A leucine on a strand of the target, an orphan protein from Alteromonadales, lay at the centre of this binding site, with side chains from the third and fourth helices of a 93-residue minibinder gathered around it.

Target sequence: MKHANAYQPFFLSSLQRVHTLTLNDLKWTAFEAHDFLGDGEDWALVIENMLLEKNPEILKKIKFGKERDMFCISSEDKDALHEIAEMVAEFYEDRALLEEQIEKYAKY

Starting binder: SLTIDEQIEVNQRILDAAIAMLKTIARGHGLEEYVEYLLEQIQGPKVNMDDLTDKVEELATNESPSDDAARILRLQYSIVVAHGNIKALRRMQ

That leucine, L15, met binder residues V56, E57, P65, A69, I72 and L73. Beside it, target Q16 hydrogen-bonded to a binder loop, while target F11 and M70 offered another nonpolar patch. All structures here were computed, as was every verdict on whether binding grew, shrank or held; nothing was measured. Each candidate carried one binder mutation and was compared with the baseline, the best design up to that point.

The first candidate changed V to R at position 81 in helix 4, where valine grazed target N24. Predicted affinity fell, and the starting design remained the baseline. No reliable pose emerged, so the contacts could not explain the loss.

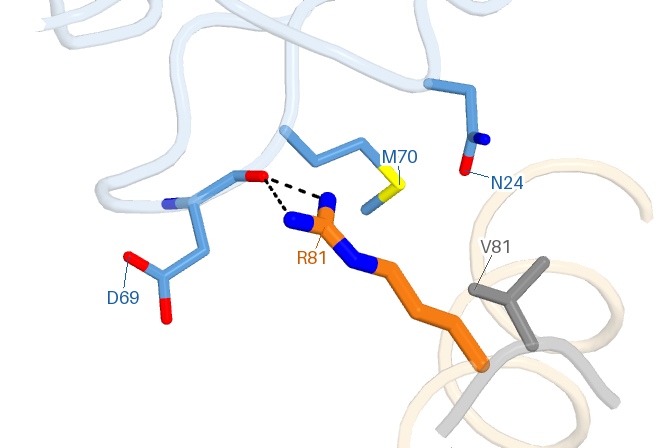
V to R at position 81, with the old side chain gray, the new one orange and target N24, D69 and M70 blue. These views use one predicted model apiece and draw its polar contacts as dashes; a bond that most other predictions lack is treated as absent in the text.

Next came S to L at position 64, a loop residue whose backbone hydrogen-bonded to target Q16. The predicted gain was large, and this became the baseline. Leucine kept the bond and packed against target L15 and Q16, probably burying surface that serine was too small to cover. Nearby, binder T61 and S66 lost their backbone bonds to Q16, while S66 bonded to target E76 and binder E63 formed a salt bridge with target R17.

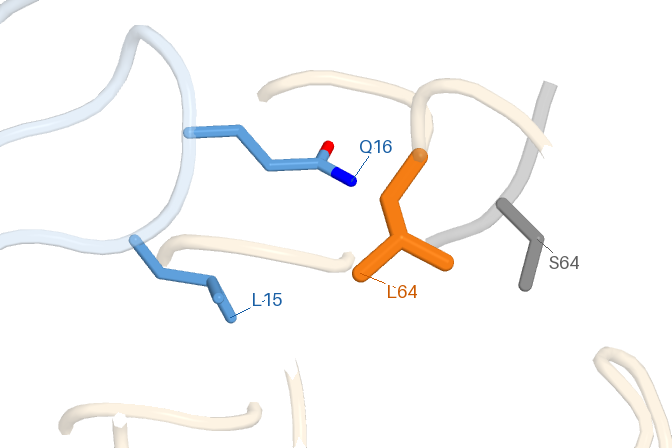
S to L at position 64 beside target L15 and Q16, with the old binder overlaid on the new pose.

In helix 1, M to E at position 21 replaced a methionine with no consistent target contact. Predicted binding improved, and the mutation was carried forward. The glutamate had no steady partner in this model either, leaving the gain unexplained.

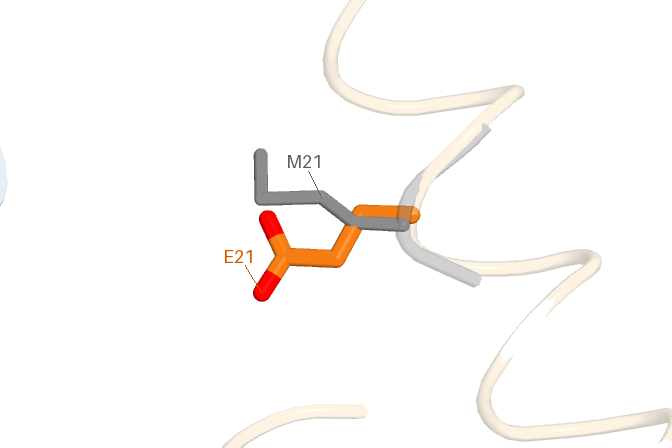
M to E at position 21, with no target residue near enough to draw.

R to I at position 74, in helix 4, removed an arginine that lay against target G65, E67 and C72 and formed a salt bridge with E67. The modelled interaction got stronger, and isoleucine joined the baseline. It still touched E67 and C72, while target K66 gained a salt bridge with binder E21 and contact with binder R71. Compact nonpolar packing may have suited this spot better than a flexible, charged side chain.

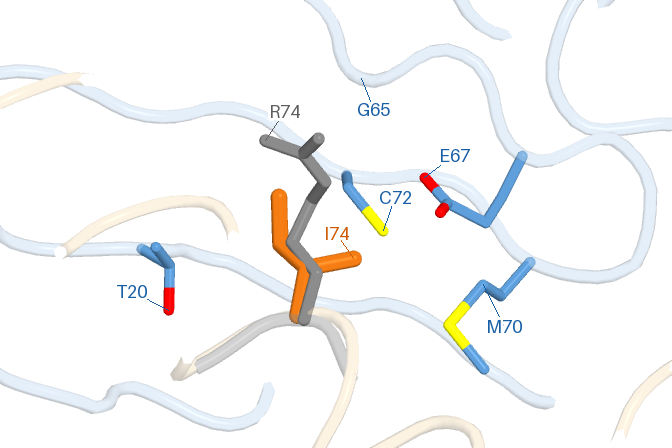
R to I at position 74 among target T20, G65, E67, M70 and C72.

One turn along, Y to I at position 77 replaced a ring resting on target F11, T22, N24 and M70. Predicted binding was essentially unchanged, so tyrosine stayed. Isoleucine reached all but N24, suggesting that nonpolar coverage mattered more than the ring itself.

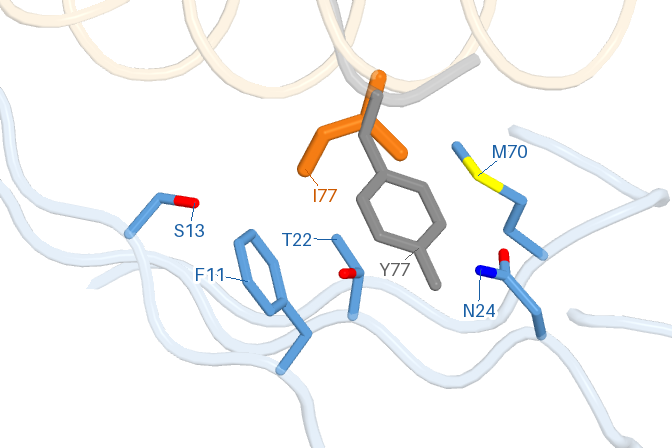
Y to I at position 77 with target F11, S13, T22, N24 and M70.

In helix 3, T to S at position 53 trimmed a threonine that only brushed target S14. Predicted affinity held about level, and the baseline stood. Serine lightly touched target S13 and S14, so the missing methyl group had probably contributed little.

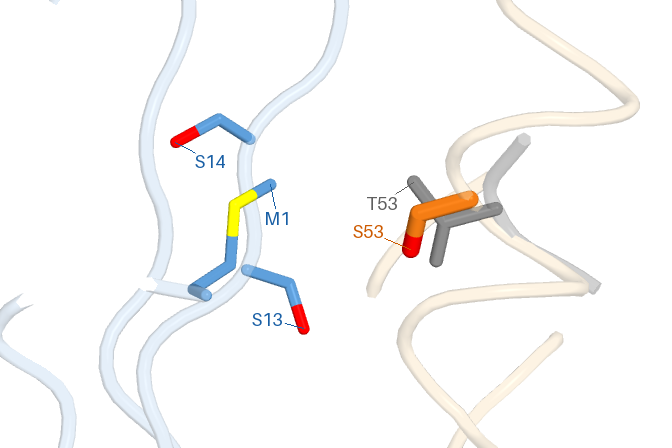
T to S at position 53 near target M1, S13 and S14.

D to Y at position 67, early in helix 4, replaced an aspartate salt-bridged to target K63. The modelled interaction was about as strong as before, and aspartate was retained. Tyrosine gave up the bridge and merely skimmed target K66. The ion pair may have been worth little, as is common where water competes for the charges.

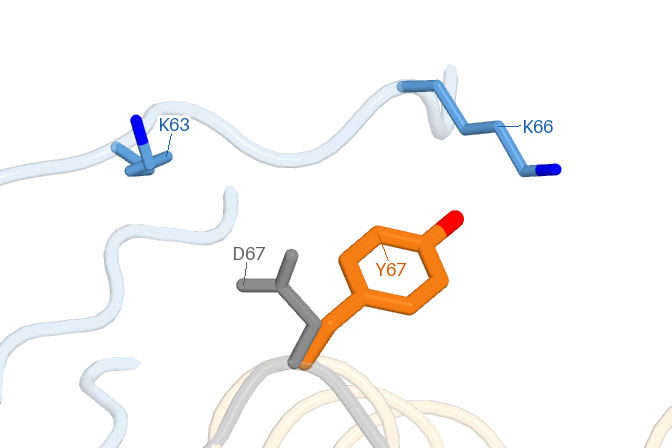
D to Y at position 67 near target K63 and K66.

Another candidate carried E to L at position 57, where the helix 3 glutamate leaned on target L15. With no clear predicted gain or loss, it was set aside. Leucine touched target L15 and Q16, but binder L64 lost contact with L15 and binder N62 lost its backbone bond to Q16, so the changes may have cancelled.

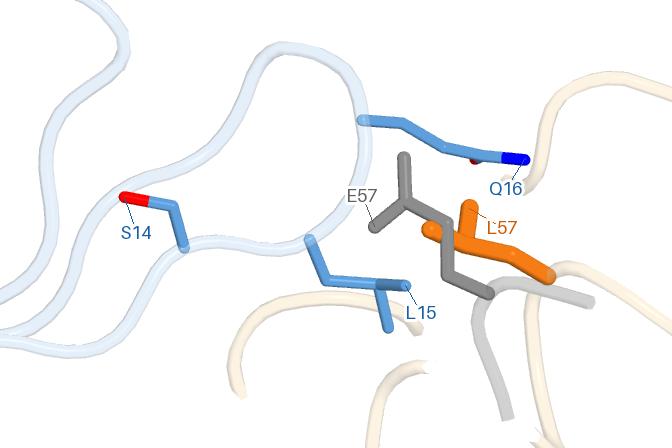
E to L at position 57 beside target S14, L15 and Q16.

I to Y at position 72 altered a helix 4 residue that also sat against target L15. This candidate was expected to be a weaker binder and was dropped. Tyrosine still reached L15, but binder L64 no longer did, hinting that the larger, more polar side chain disturbed the cluster.

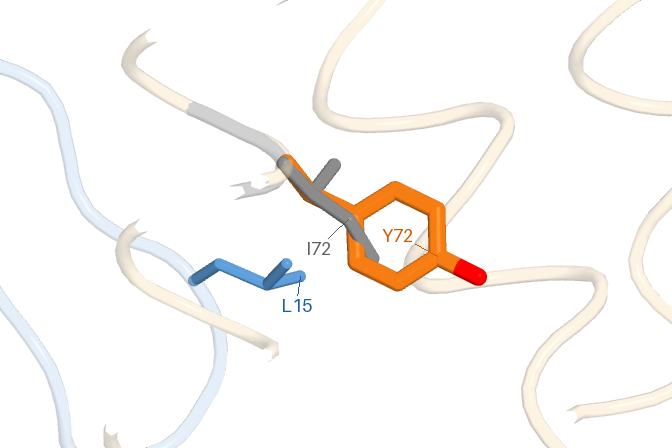
I to Y at position 72 beside target L15.

In the loop, N to Q at position 62 lengthened a residue whose backbone hydrogen-bonded to target Q16. Predicted affinity barely moved, and asparagine stayed. Glutamine made the same bond, as might be expected of a main-chain contact.

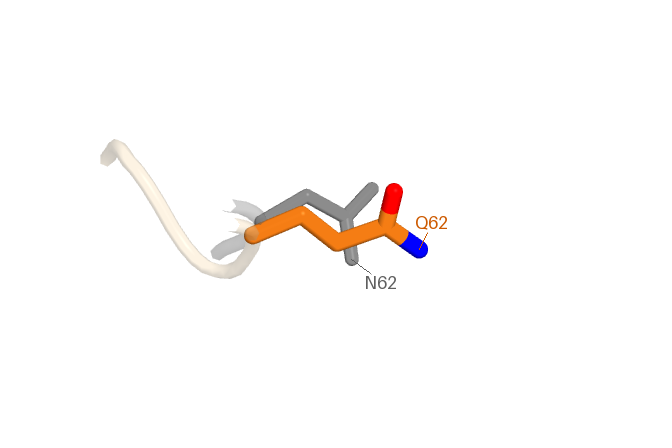
N to Q at position 62, with no target residue within drawing range.

I to R at position 72 again replaced the isoleucine lying against target L15. Predicted affinity fell sharply, and the baseline was kept. The complex could not be modelled with confidence, but together with the tyrosine result, this suggested a need for a modestly sized, nonpolar side chain.

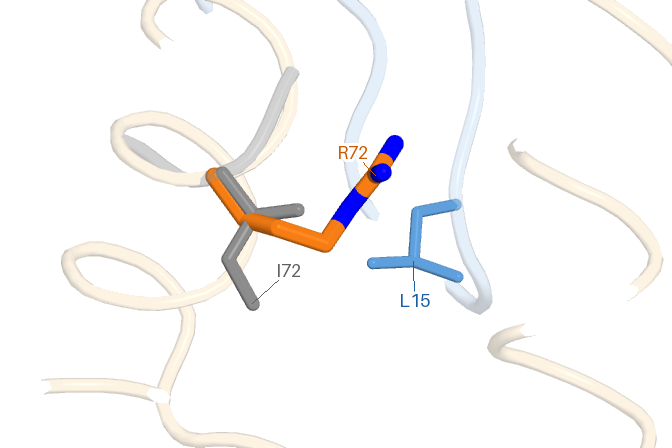
I to R at position 72 next to target L15.

S to D at position 78 changed a helix 4 serine in contact with target M70. Predicted binding was much the same, and serine remained. Aspartate kept that contact while approaching the negatively charged target E67 and D69; any repulsion was apparently small or offset.

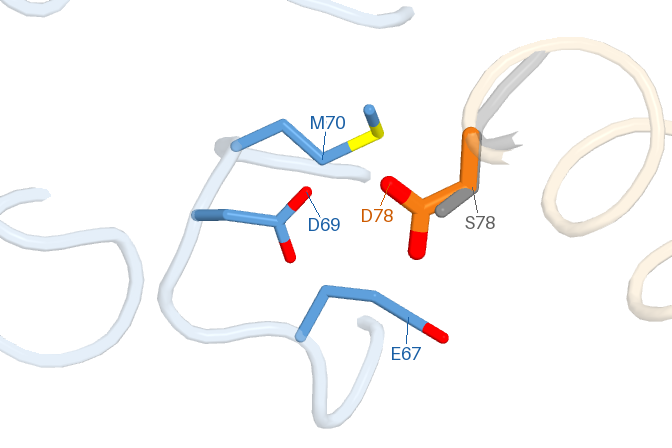
S to D at position 78 near target E67, D69 and M70.

On the same helix, L to T at position 75 replaced a leucine with no lasting target contact. The modelled interaction hardly changed, and leucine was kept. Threonine likewise found no partner, which probably explained the tolerance.

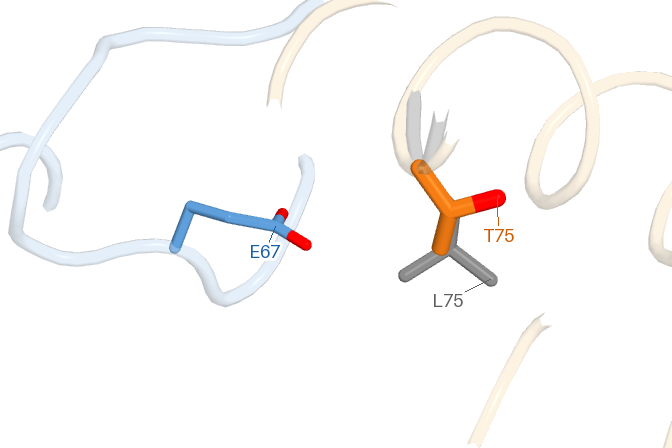
L to T at position 75 near target E67.

L to Q at position 64 exchanged the loop leucine that covered target L15 and Q16 and bonded to Q16 through its backbone. Predicted binding was reduced, so leucine stayed. Glutamine preserved the Q16 interactions but, like the original serine, missed L15. This pointed to nonpolar contact with L15 as leucine's advantage.

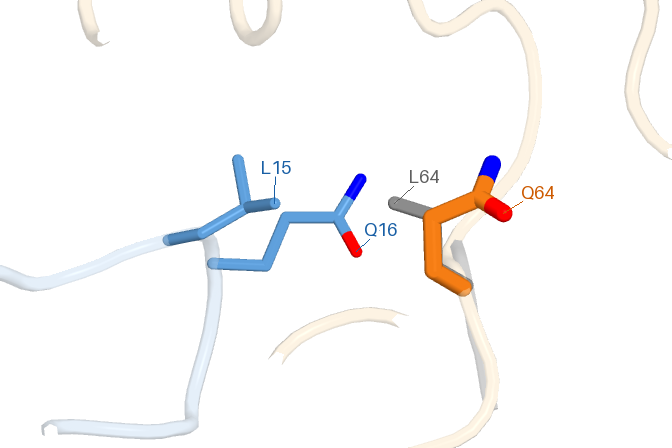
L to Q at position 64 beside target L15 and Q16.

Y to F at position 77 took the hydroxyl off the ring spanning target F11, T22, N24 and M70. The candidate was expected to bind about as well as the baseline and did not replace it. Phenylalanine met the same residues, implying, as isoleucine had, that the hydroxyl was dispensable.

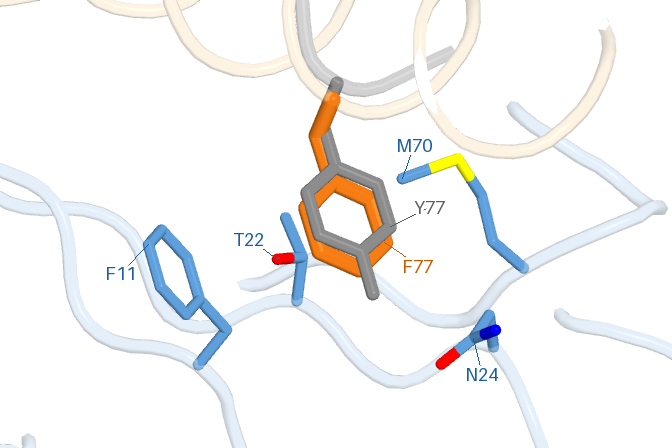
Y to F at position 77 with target F11, T22, N24 and M70.

L to R at position 75 put a positive charge in place of the leucine that had no regular target partner. The result was a predicted loss, and the mutation was discarded. Arginine formed a salt bridge with target E67, but binder E21 and R71 lost their contacts with target K66. The new pair may have cost more in neighbouring interactions than it supplied.

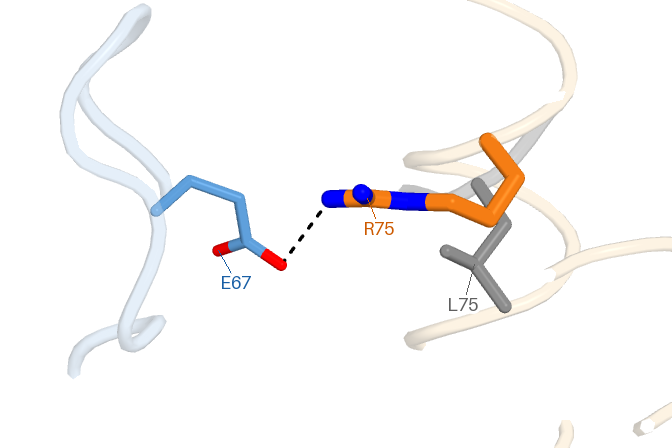
L to R at position 75 with target E67.

L to N at position 75 swapped the same unengaged leucine for a small, neutral amide. Predicted affinity stayed roughly level, leaving the baseline in place. Asparagine only grazed target E67 and, like threonine, spared the contacts with target K66, which may be why both were tolerated.

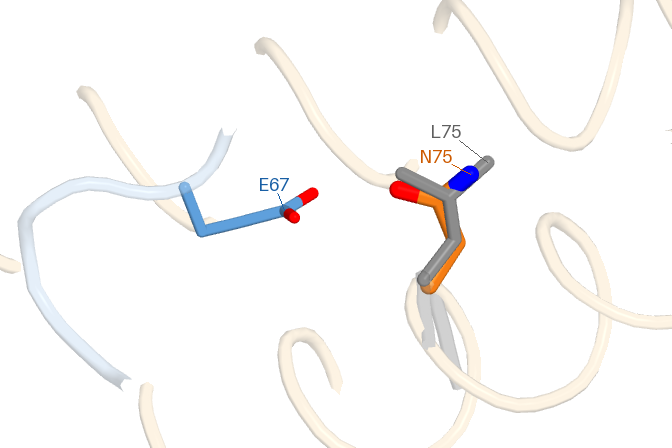
L to N at position 75 beside target E67.

The best design overall combined S to L at position 64, M to E at position 21 and R to I at position 74. Its interface was modelled with confidence, and it was expected to be a far stronger binder than the start.

Final binder: SLTIDEQIEVNQRILDAAIAELKTIARGHGLEEYVEYLLEQIQGPKVNMDDLTDKVEELATNELPSDDAARILILQYSIVVAHGNIKALRRMQ

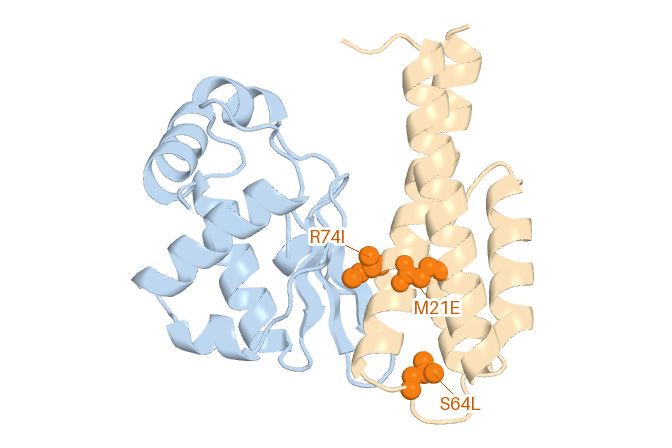
The final complex, with the target pale blue, the binder pale orange and side chains that differ from the start as orange spheres.

Above all, the predictions favored a nonpolar enclosure for target L15, with leucine at binder position 64 and isoleucine at 72 alongside V56, A69 and L73, while the loop backbone bonded to target Q16. They preferred isoleucine to arginine at 74, against target E67 and C72, and accepted tyrosine, phenylalanine or isoleucine at 77, over target F11 and M70. Glutamate was favored at 21, although its predicted benefit appeared before its salt bridge with target K66. Binder positions 53, 57, 62, 67 and 78 tolerated the one substitution tried at each. The choices to avoid were serine or glutamine at 64, tyrosine or especially arginine at 72, and arginine at 75 or 81.